Designing a nanobody against a Paracoccaceae gas vesicle synthesis protein

The binder covers a largely hydrophobic surface on this gas vesicle synthesis protein, formed by one face of a helix and a neighboring loop and strand. All structures and effects here come from computation, and none has been measured experimentally.

Target: MEQPKPGSFSTEGGAAAMSMVEIIALARRALTAMNGSPIDAVAQCEGEDDGSWRVVIDVVESPARMGNNDLLCAYEIRVSPQGKVAGFQRLGRYHREDGSVG

Starting nanobody: QVQLQESGGGLVQPGGSLRLSCAASGDFDSLLAVGWYRQAPGHQRELVAVKLEELYIKYTESVKGRFTISRDNARKMVYLQMNSLKPEDTAVYYCNAYSADPSSTDEDEYNYWGQGTQVTVSS

A model of the two together, with the target as the first chain:
């Protein structure tokens, strides 16, 4: 990892690897731009050895009429090591109670 | 930070074409998604087109095959080519962009809108 030092040389700022918090914020924004349904939760956020990320986010596709068994839809967002969204895919739908087994 | 300004609206005959432009100032390269919305009087604002990076483009059904969104990173421009215009396309069109910049935490610091440009298709 390379950091600027006083008086040594000029390096580009802002090229550092993104943290998990930053990756989640990026993925949430990508999903919000593409889908108007409210986000329910970030279900997974996994970093890869090459610095890329896989994020799975659920949205509420249909609220339950009664109780808490909403219909959710999962989306996968992949982020490149350079901090760019590199994949966006709908994974499928499931009801909240079915997906909570864990 | 990004500011957006639309241009290219106007009056056009049915069947005609217009190209809307959206000039972005500031950190254009940080934009995660760019898009166009429209709002007719008495109606809710609706999505027209959105482009997520270089991966995915979504259009509302009523404009598919007629409208094309594009992004020119070198010129810091977003475009909407509108062909085969119909009277129901009459609306104010707004450019929209989402920033990927992690330092922008308030929504108005990462979800940007232009002022709008009027498109009128004479009937």
């Amino acid at each position: 990892m390379e950091q600027p030092k006083p008086g040594s040389f000029s390096t580009e700022g802002g090229a550092a690897a993104m943290s998990m918090v930053e990756i989640i914020a990026l993925a949430r924004r990508a999903l919000t731009a593409m889908n108007g349904s409210p986000i329910d939760a970030v279900a997974q956020c996994e970093g890869e050895d090459d610095g890329s990320w896989r994020v799975v986010i659920d949205v509420v596709e249909s609220p339950a009429r009664m109780g808490n068994n909403d219909l959710l839809c999962a989306y996968e967002i992949r982020v490149s090591p350079q901090g760019k969204v590199a994949g966006f895919q709908r994974l499928g739908r499931y009801h909240r109670e079915d997906g909570s087994v864990g | 930070q990004v500011q957006l300004q639309e241009s290219g609206g106007g009056l056009v005959q049915p069947g005609g074409s217009l190209r809307l432009s959206c000039a972005a100032s500031g950190d254009f390269d940080s934009l995660l998604a760019v898009g166009w919305y429209r709002q007719a009087p008495g109606h809710q604002r609706e999505l027209v087109a959105v482009k997520l990076e270089e991966l995915y483009i979504k259009y509302t059904e009523s404009v598919k095959g007629r409208f094309t969104i594009s992004r020119d990173n070198a010129r810091k421009m977003v475009y909407l080519q509108m062909n085969s215009l119909k009277p129901e396309d009459t609306a104010v069109y707004y450019c929209n962009a989402y920033s990927a910049d992690p330092s922008s935490t308030d929504e108005d610091e990462y979800n940007y809108w232009g002022q709008g440009t009027q498109v009128t298709v004479s009937s």

Numbering is sequential along each chain and follows no antibody scheme. In the starting model, the nanobody's CDR1 and CDR2 lie across the target's helix and strand, while CDR3 gathers around the target's Arg29. Every edit is in the nanobody, and each variant is compared with the parent, meaning the best design so far.

1. Tyr110Arg ranks worse. In the parent, this CDR3 tyrosine rests against the target's Arg29, and with arginine the complex cannot be placed reliably. Replacing an aromatic ring with a positive charge beside another positive charge is a plausible cause.

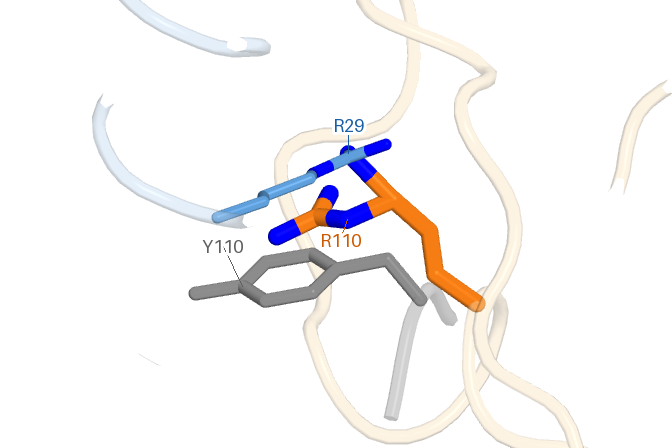
Tyr110Arg beside the target's Arg29, with the old side chain gray, the new one orange and target residues blue. Each close-up shows one of several predicted models, with close polar atoms joined by dashes; the text follows the consensus of the predictions, so the two can differ.

2. Leu32Ile + Tyr56Phe is disfavored by the calculation. Leu32 in CDR1 nestles among the target's Leu26, Arg29, Ala30 and Val85, and Tyr56 in CDR2 touches its Met34. Both edits are conservative, but the variant has no dependable binding geometry, and their effects cannot be separated.

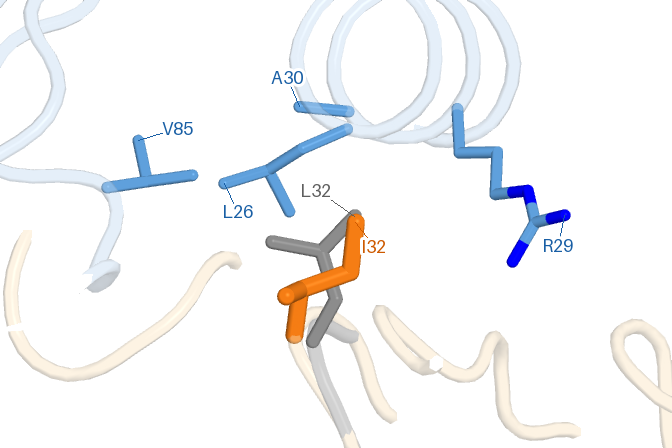
Leu32Ile with the target's Leu26, Arg29, Ala30 and Val85.

3. Val50Met is predicted to be harmless, ranking about level with the parent. The longer CDR2 side chain keeps the target's Met34 and also reaches Ala33, so there appears to be room here. The extra contact brings no advantage, and valine stays.

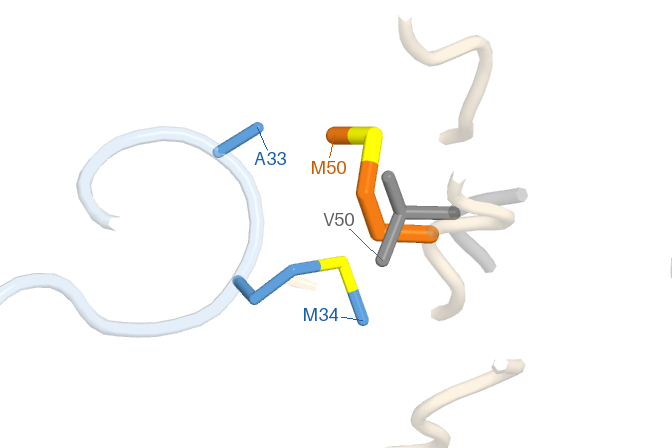
Val50Met with the target's Ala33 and Met34.

4. Leu55Val ranks better and becomes the parent. Leucine in CDR2 lies along the target's Val85, Ala86 and Gly87, while valine keeps Val85 and Ala86. The binder's Leu52 now also reaches Val85, though its Pro102 leaves the target's Glu22. A shorter side chain may let CDR2 settle closer to the strand.

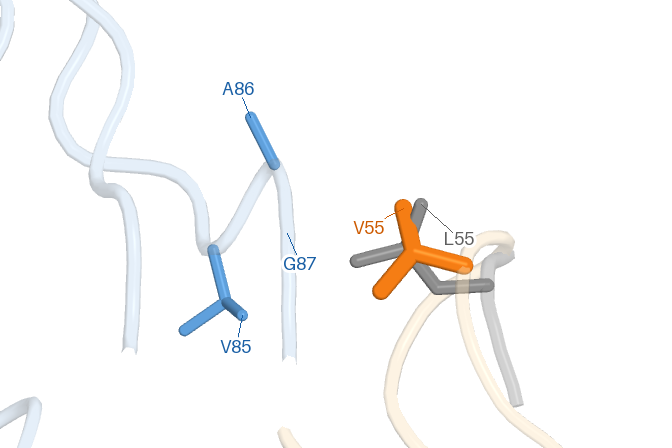
Leu55Val with the target's Val85, Ala86 and Gly87.

5. Glu53Asp ranks lower. The CDR2 glutamate leans on the target's Val85, and with aspartate the placement of the binder becomes uncertain. The charge is unchanged, which suggests that side-chain length or loop shape matters in this parent.

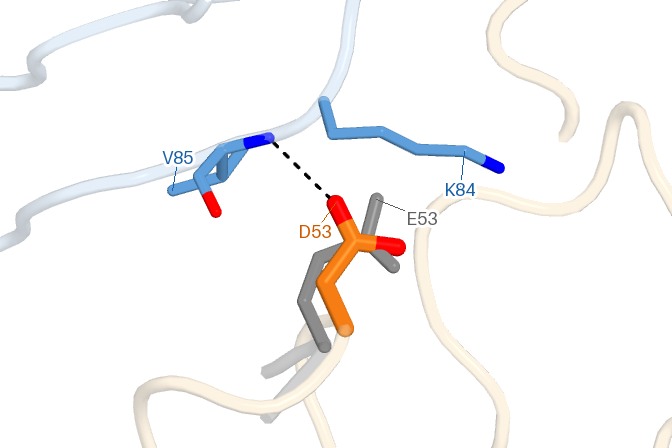
Glu53Asp near the target's Lys84 and Val85.

6. Glu53Gly is predicted to be harmful. Glycine makes no lasting contact where glutamate met the target's Val85, and the binder's Val55 loses the target's Ala86. Gains along the target helix, at Ala33 and Glu22, apparently do not make up for the looser hold on the strand.

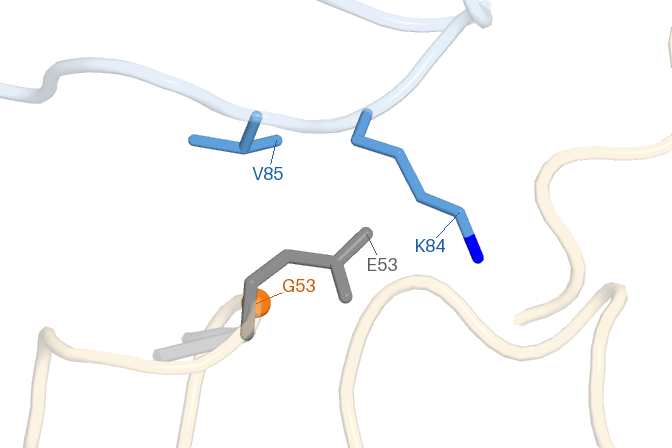
Glu53Gly near the target's Lys84 and Val85.

7. Ser104Leu is favored by the calculation and is carried forward. Either residue hydrogen-bonds to the target's Arg29 through its backbone, and leucine adds no contact of its own. The binder's Pro102 returns to the target's Glu22, so the benefit may come from how CDR3 sits.

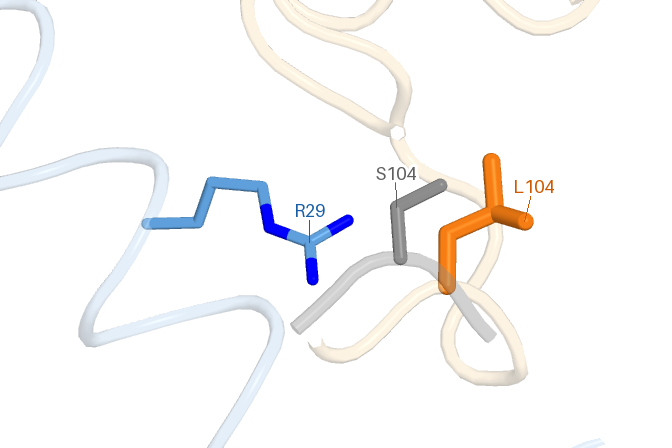
Ser104Leu beside the target's Arg29.

8. Glu53Asp, now in the Leu104 parent, ranks worse. Aspartate gives up glutamate's packing against the target's Val85 and hydrogen-bonds to that residue's backbone instead. The polar contact does not seem to be a sufficient replacement here.

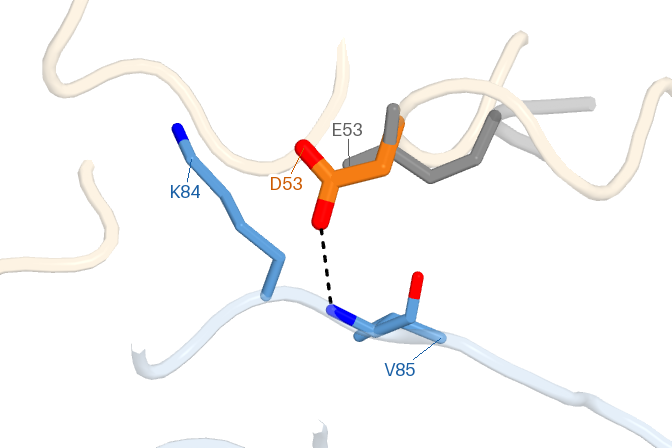
Glu53Asp with the target's Lys84 and Val85.

9. Tyr98Ile + Thr105Gln ranks higher, and both CDR3 edits join the parent. Isoleucine keeps tyrosine's contact with the target's Ala33, a small nonpolar neighbor that suits an aliphatic side chain. Glutamine grazes the target's Arg29, where threonine had no stable contact, and the backbone of the binder's Asp29 gains a hydrogen bond to the target's Lys84. Neither edit can be credited alone.

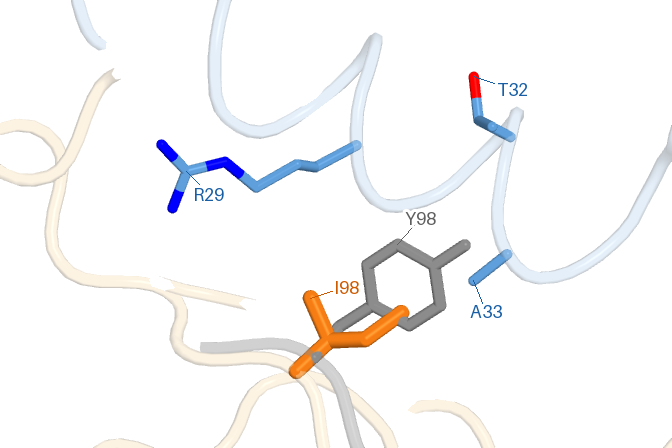
Tyr98Ile with the target's Arg29, Thr32 and Ala33.

10. Glu53Ser + Tyr56Lys is disfavored by the calculation. In the parent, Glu53 meets the target's Val85, and Tyr56 its Met34 and Phe88. The variant docks differently, with serine brushing the target's Ala41 and Val42 and lysine forming a salt bridge to its Glu46. That attractive charge pair comes at the expense of the original pose.

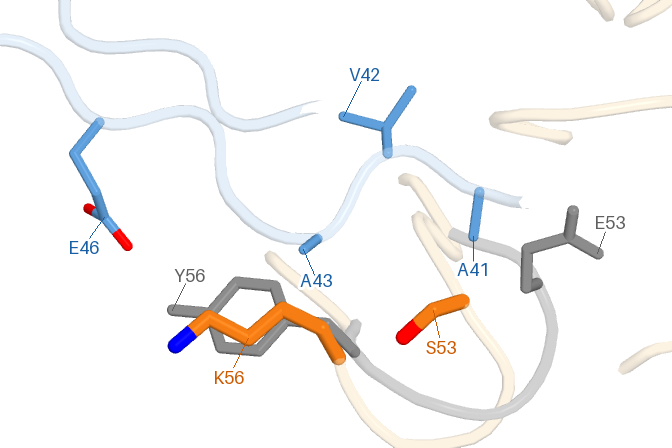
Glu53Ser + Tyr56Lys near the target's Ala41, Val42, Ala43 and Glu46, with the old binder superimposed on the new pose.

11. Leu52Ile + Ala100His ranks far worse. Isoleucine in CDR2 keeps leucine's contacts with the target's Ala30, Met34, Val85 and Phe88 and adds Ala33. Histidine in CDR3 presses on the target's Leu26, which alanine only skimmed. The binder loses its Asp29 bond to Lys84 and its Val50 contact with Met34, but these changes hardly explain so large a drop, and either edit could be responsible.

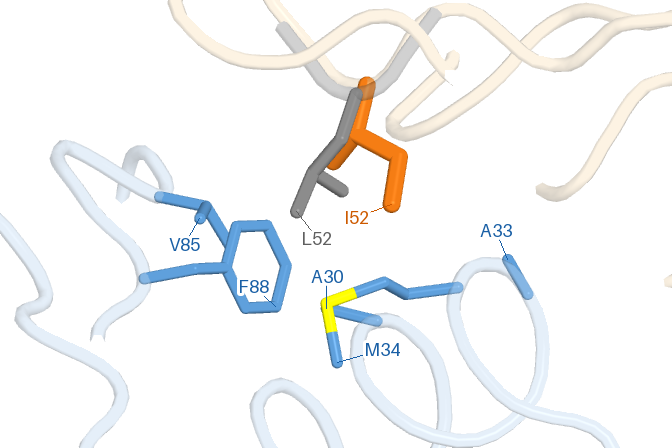
Leu52Ile with the target's Ala30, Ala33, Met34, Val85 and Phe88.

12. Leu32Phe + Leu52Phe is predicted to be very harmful, and no reliable complex emerges. In the parent, both leucines fit between the target's Ala30 and Val85, bridging helix and loop. Aromatic rings may be too bulky for that shared space, although this variant cannot show which matters more.

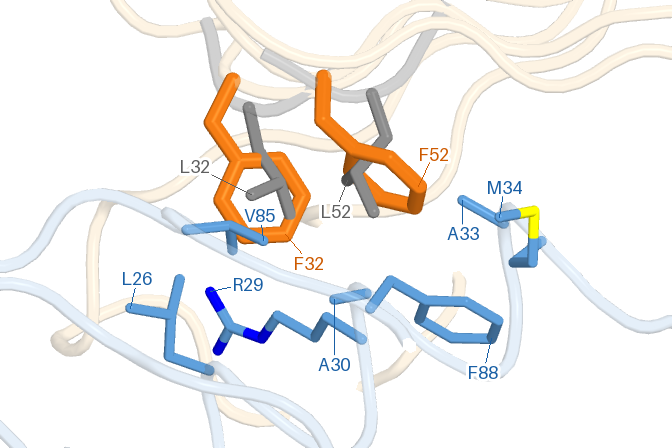
Leu32Phe + Leu52Phe with the target's Leu26, Arg29, Ala30, Ala33, Met34, Val85 and Phe88.

13. Glu53Asp, in the parent carrying Ile98 and Gln105, ranks lower. Aspartate keeps the contact with the target's Val85, hydrogen-bonds to its backbone and touches Lys84, while the binder's Ile98 reaches the target's Arg29. The interface looks richer, so the contacts do not account for the result.

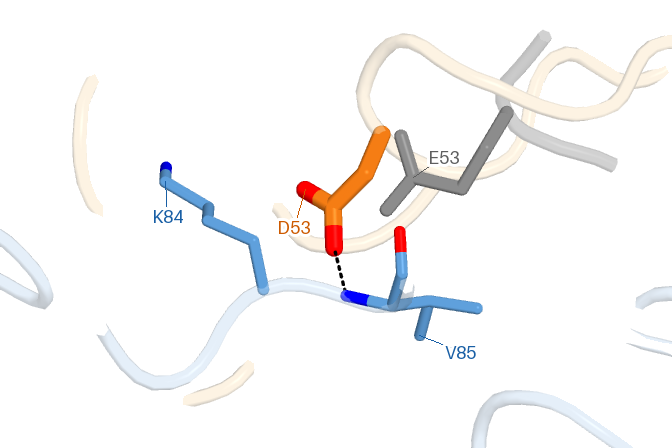
Glu53Asp against the target's Lys84 and Val85.

14. Glu53Asp + Ile57Pro ranks better and becomes the parent. Aspartate makes the same contacts as in variant 13, and proline gives up isoleucine's faint touch on the target's Met34. The binder's Glu54 now forms a backbone-to-backbone hydrogen bond with the target's Val85, and Val55 takes over the target's Phe88 from Leu52. The Asp29 bond and the Val50 contact are lost. Since aspartate alone ranks lower in the same parent, proline makes the difference in this pair, perhaps by shaping CDR2 to fit the target's backbone.

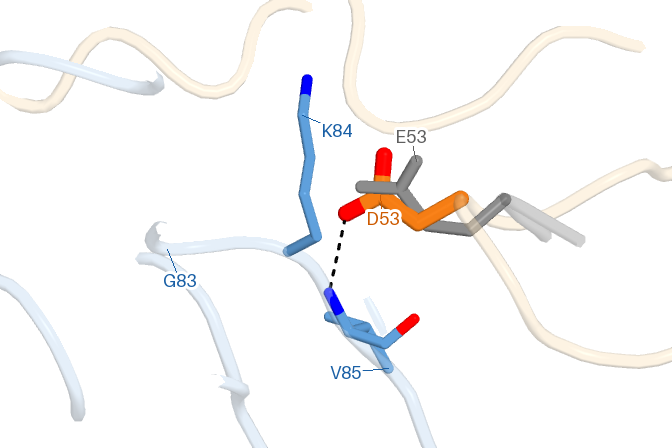
Glu53Asp with the target's Gly83, Lys84 and Val85.

15. Leu52Phe is strongly disfavored by the calculation. Like leucine, the ring touches the target's Ala30, Met34 and Val85. However, the binder's Asp53 loses both Lys84 and its hydrogen bond to Val85, and Leu32 loses the target's Leu26. Despite some gains elsewhere, the extra bulk seems to push neighboring residues out of place.

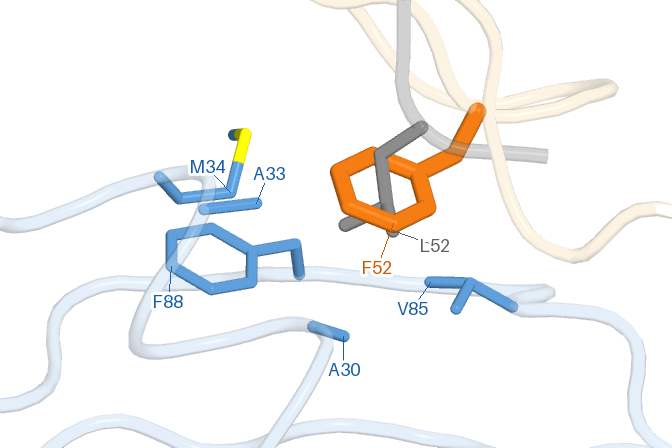
Leu52Phe with the target's Ala30, Ala33, Met34, Val85 and Phe88.

16. Tyr56Pro is predicted to be helpful and is kept. In this parent the tyrosine only brushes the target's Met34, and proline has no persistent contact at all. Contacts do not explain the gain, but a proline next to Pro57 may further restrain CDR2 in a suitable shape.

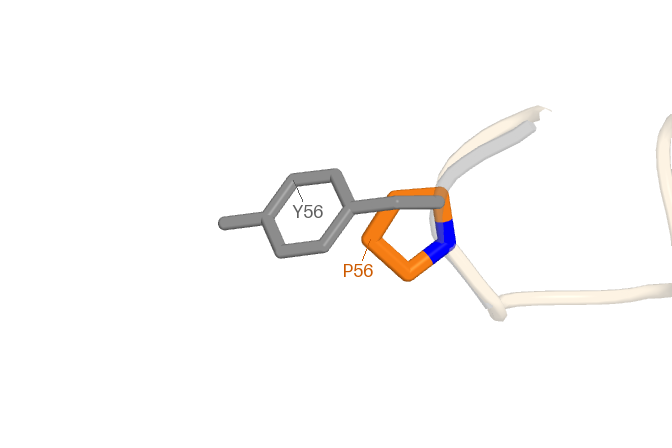
Tyr56Pro, with no target residue near enough to be drawn.

17. Leu52Ala ranks worse. Alanine retains the target's Met34 but cannot reach Ala30 or Val85, and the binder's Val50 regains Met34 without rescuing the design. The small side chain probably leaves a hydrophobic space underfilled.

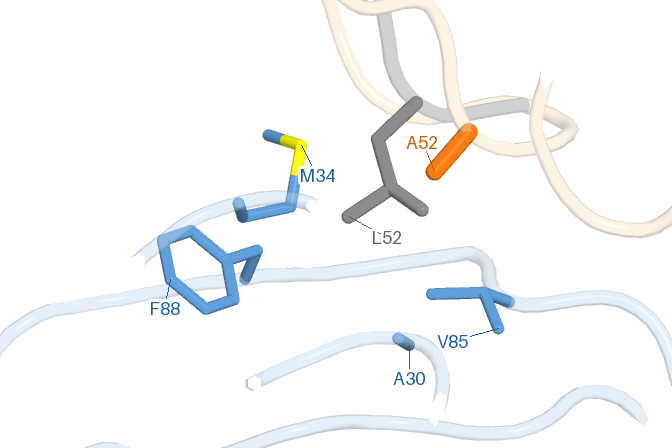
Leu52Ala with the target's Ala30, Met34, Val85 and Phe88.

18. Leu52Tyr + Tyr110Ser ranks far lower, with no trustworthy placement of the binder. It puts a large ring where leucine met the target's Ala30, Met34 and Val85, and removes the ring that lay against its Arg29. Earlier variants at both positions suggest that each edit could contribute.

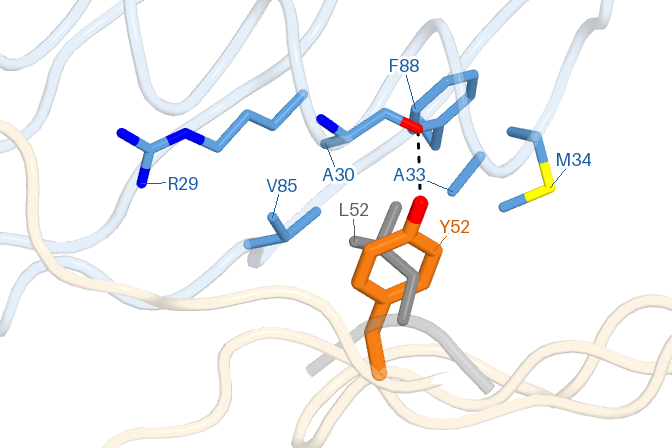
Leu52Tyr with the target's Arg29, Ala30, Ala33, Met34, Val85 and Phe88.

The best design overall is variant 16, which carries Glu53Asp + Leu55Val + Tyr56Pro + Ile57Pro + Tyr98Ile + Ser104Leu + Thr105Gln. It ranks far better than the start, and its interface is predicted with confidence.

Final nanobody: QVQLQESGGGLVQPGGSLRLSCAASGDFDSLLAVGWYRQAPGHQRELVAVKLDEVPPKYTESVKGRFTISRDNARKMVYLQMNSLKPEDTAVYYCNAISADPSLQDEDEYNYWGQGTQVTVSS

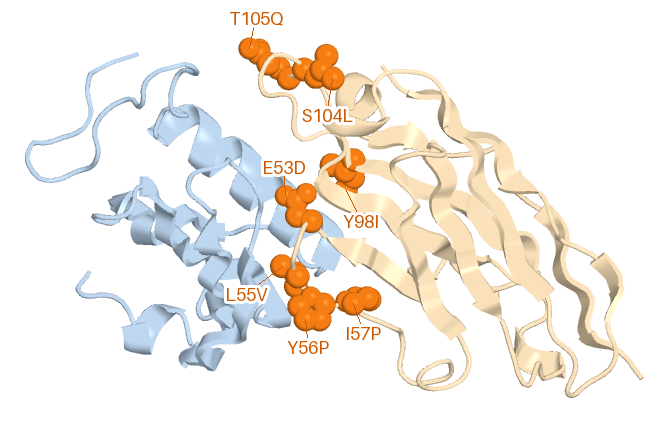
The final complex, with the target pale blue, the binder pale orange and side chains that differ from the start as orange spheres.

For this target, the predictions favor medium-sized aliphatic side chains on the patch formed by its Leu26, Ala30, Met34 and Val85. The binder's Leu32 and Leu52 fill that role, and every variant replacing either ranks lower, although Leu32 is never changed alone.

Along the target's Lys84 to Phe88, they favor a compact Val55 and hydrogen bonds from Asp53 and Glu54 to the backbone of Val85. Asp53 is favored only alongside Pro57, and Pro56 helps further without steady contact. The binder's Lys58 holds the backbone of the target's Met34.

Around the target's Arg29, the favored arrangement is a CDR3 that hydrogen-bonds through the backbone at positions 99, 101 and 104, with aromatic Tyr110 and aliphatic Ile98 alongside and Pro102 against the target's Glu22.

The predictions argue against aromatic bulk or alanine at binder position 52, arginine at 110 and glycine at 53. Added contacts alone are a poor guide, since several variants gain them and still rank lower.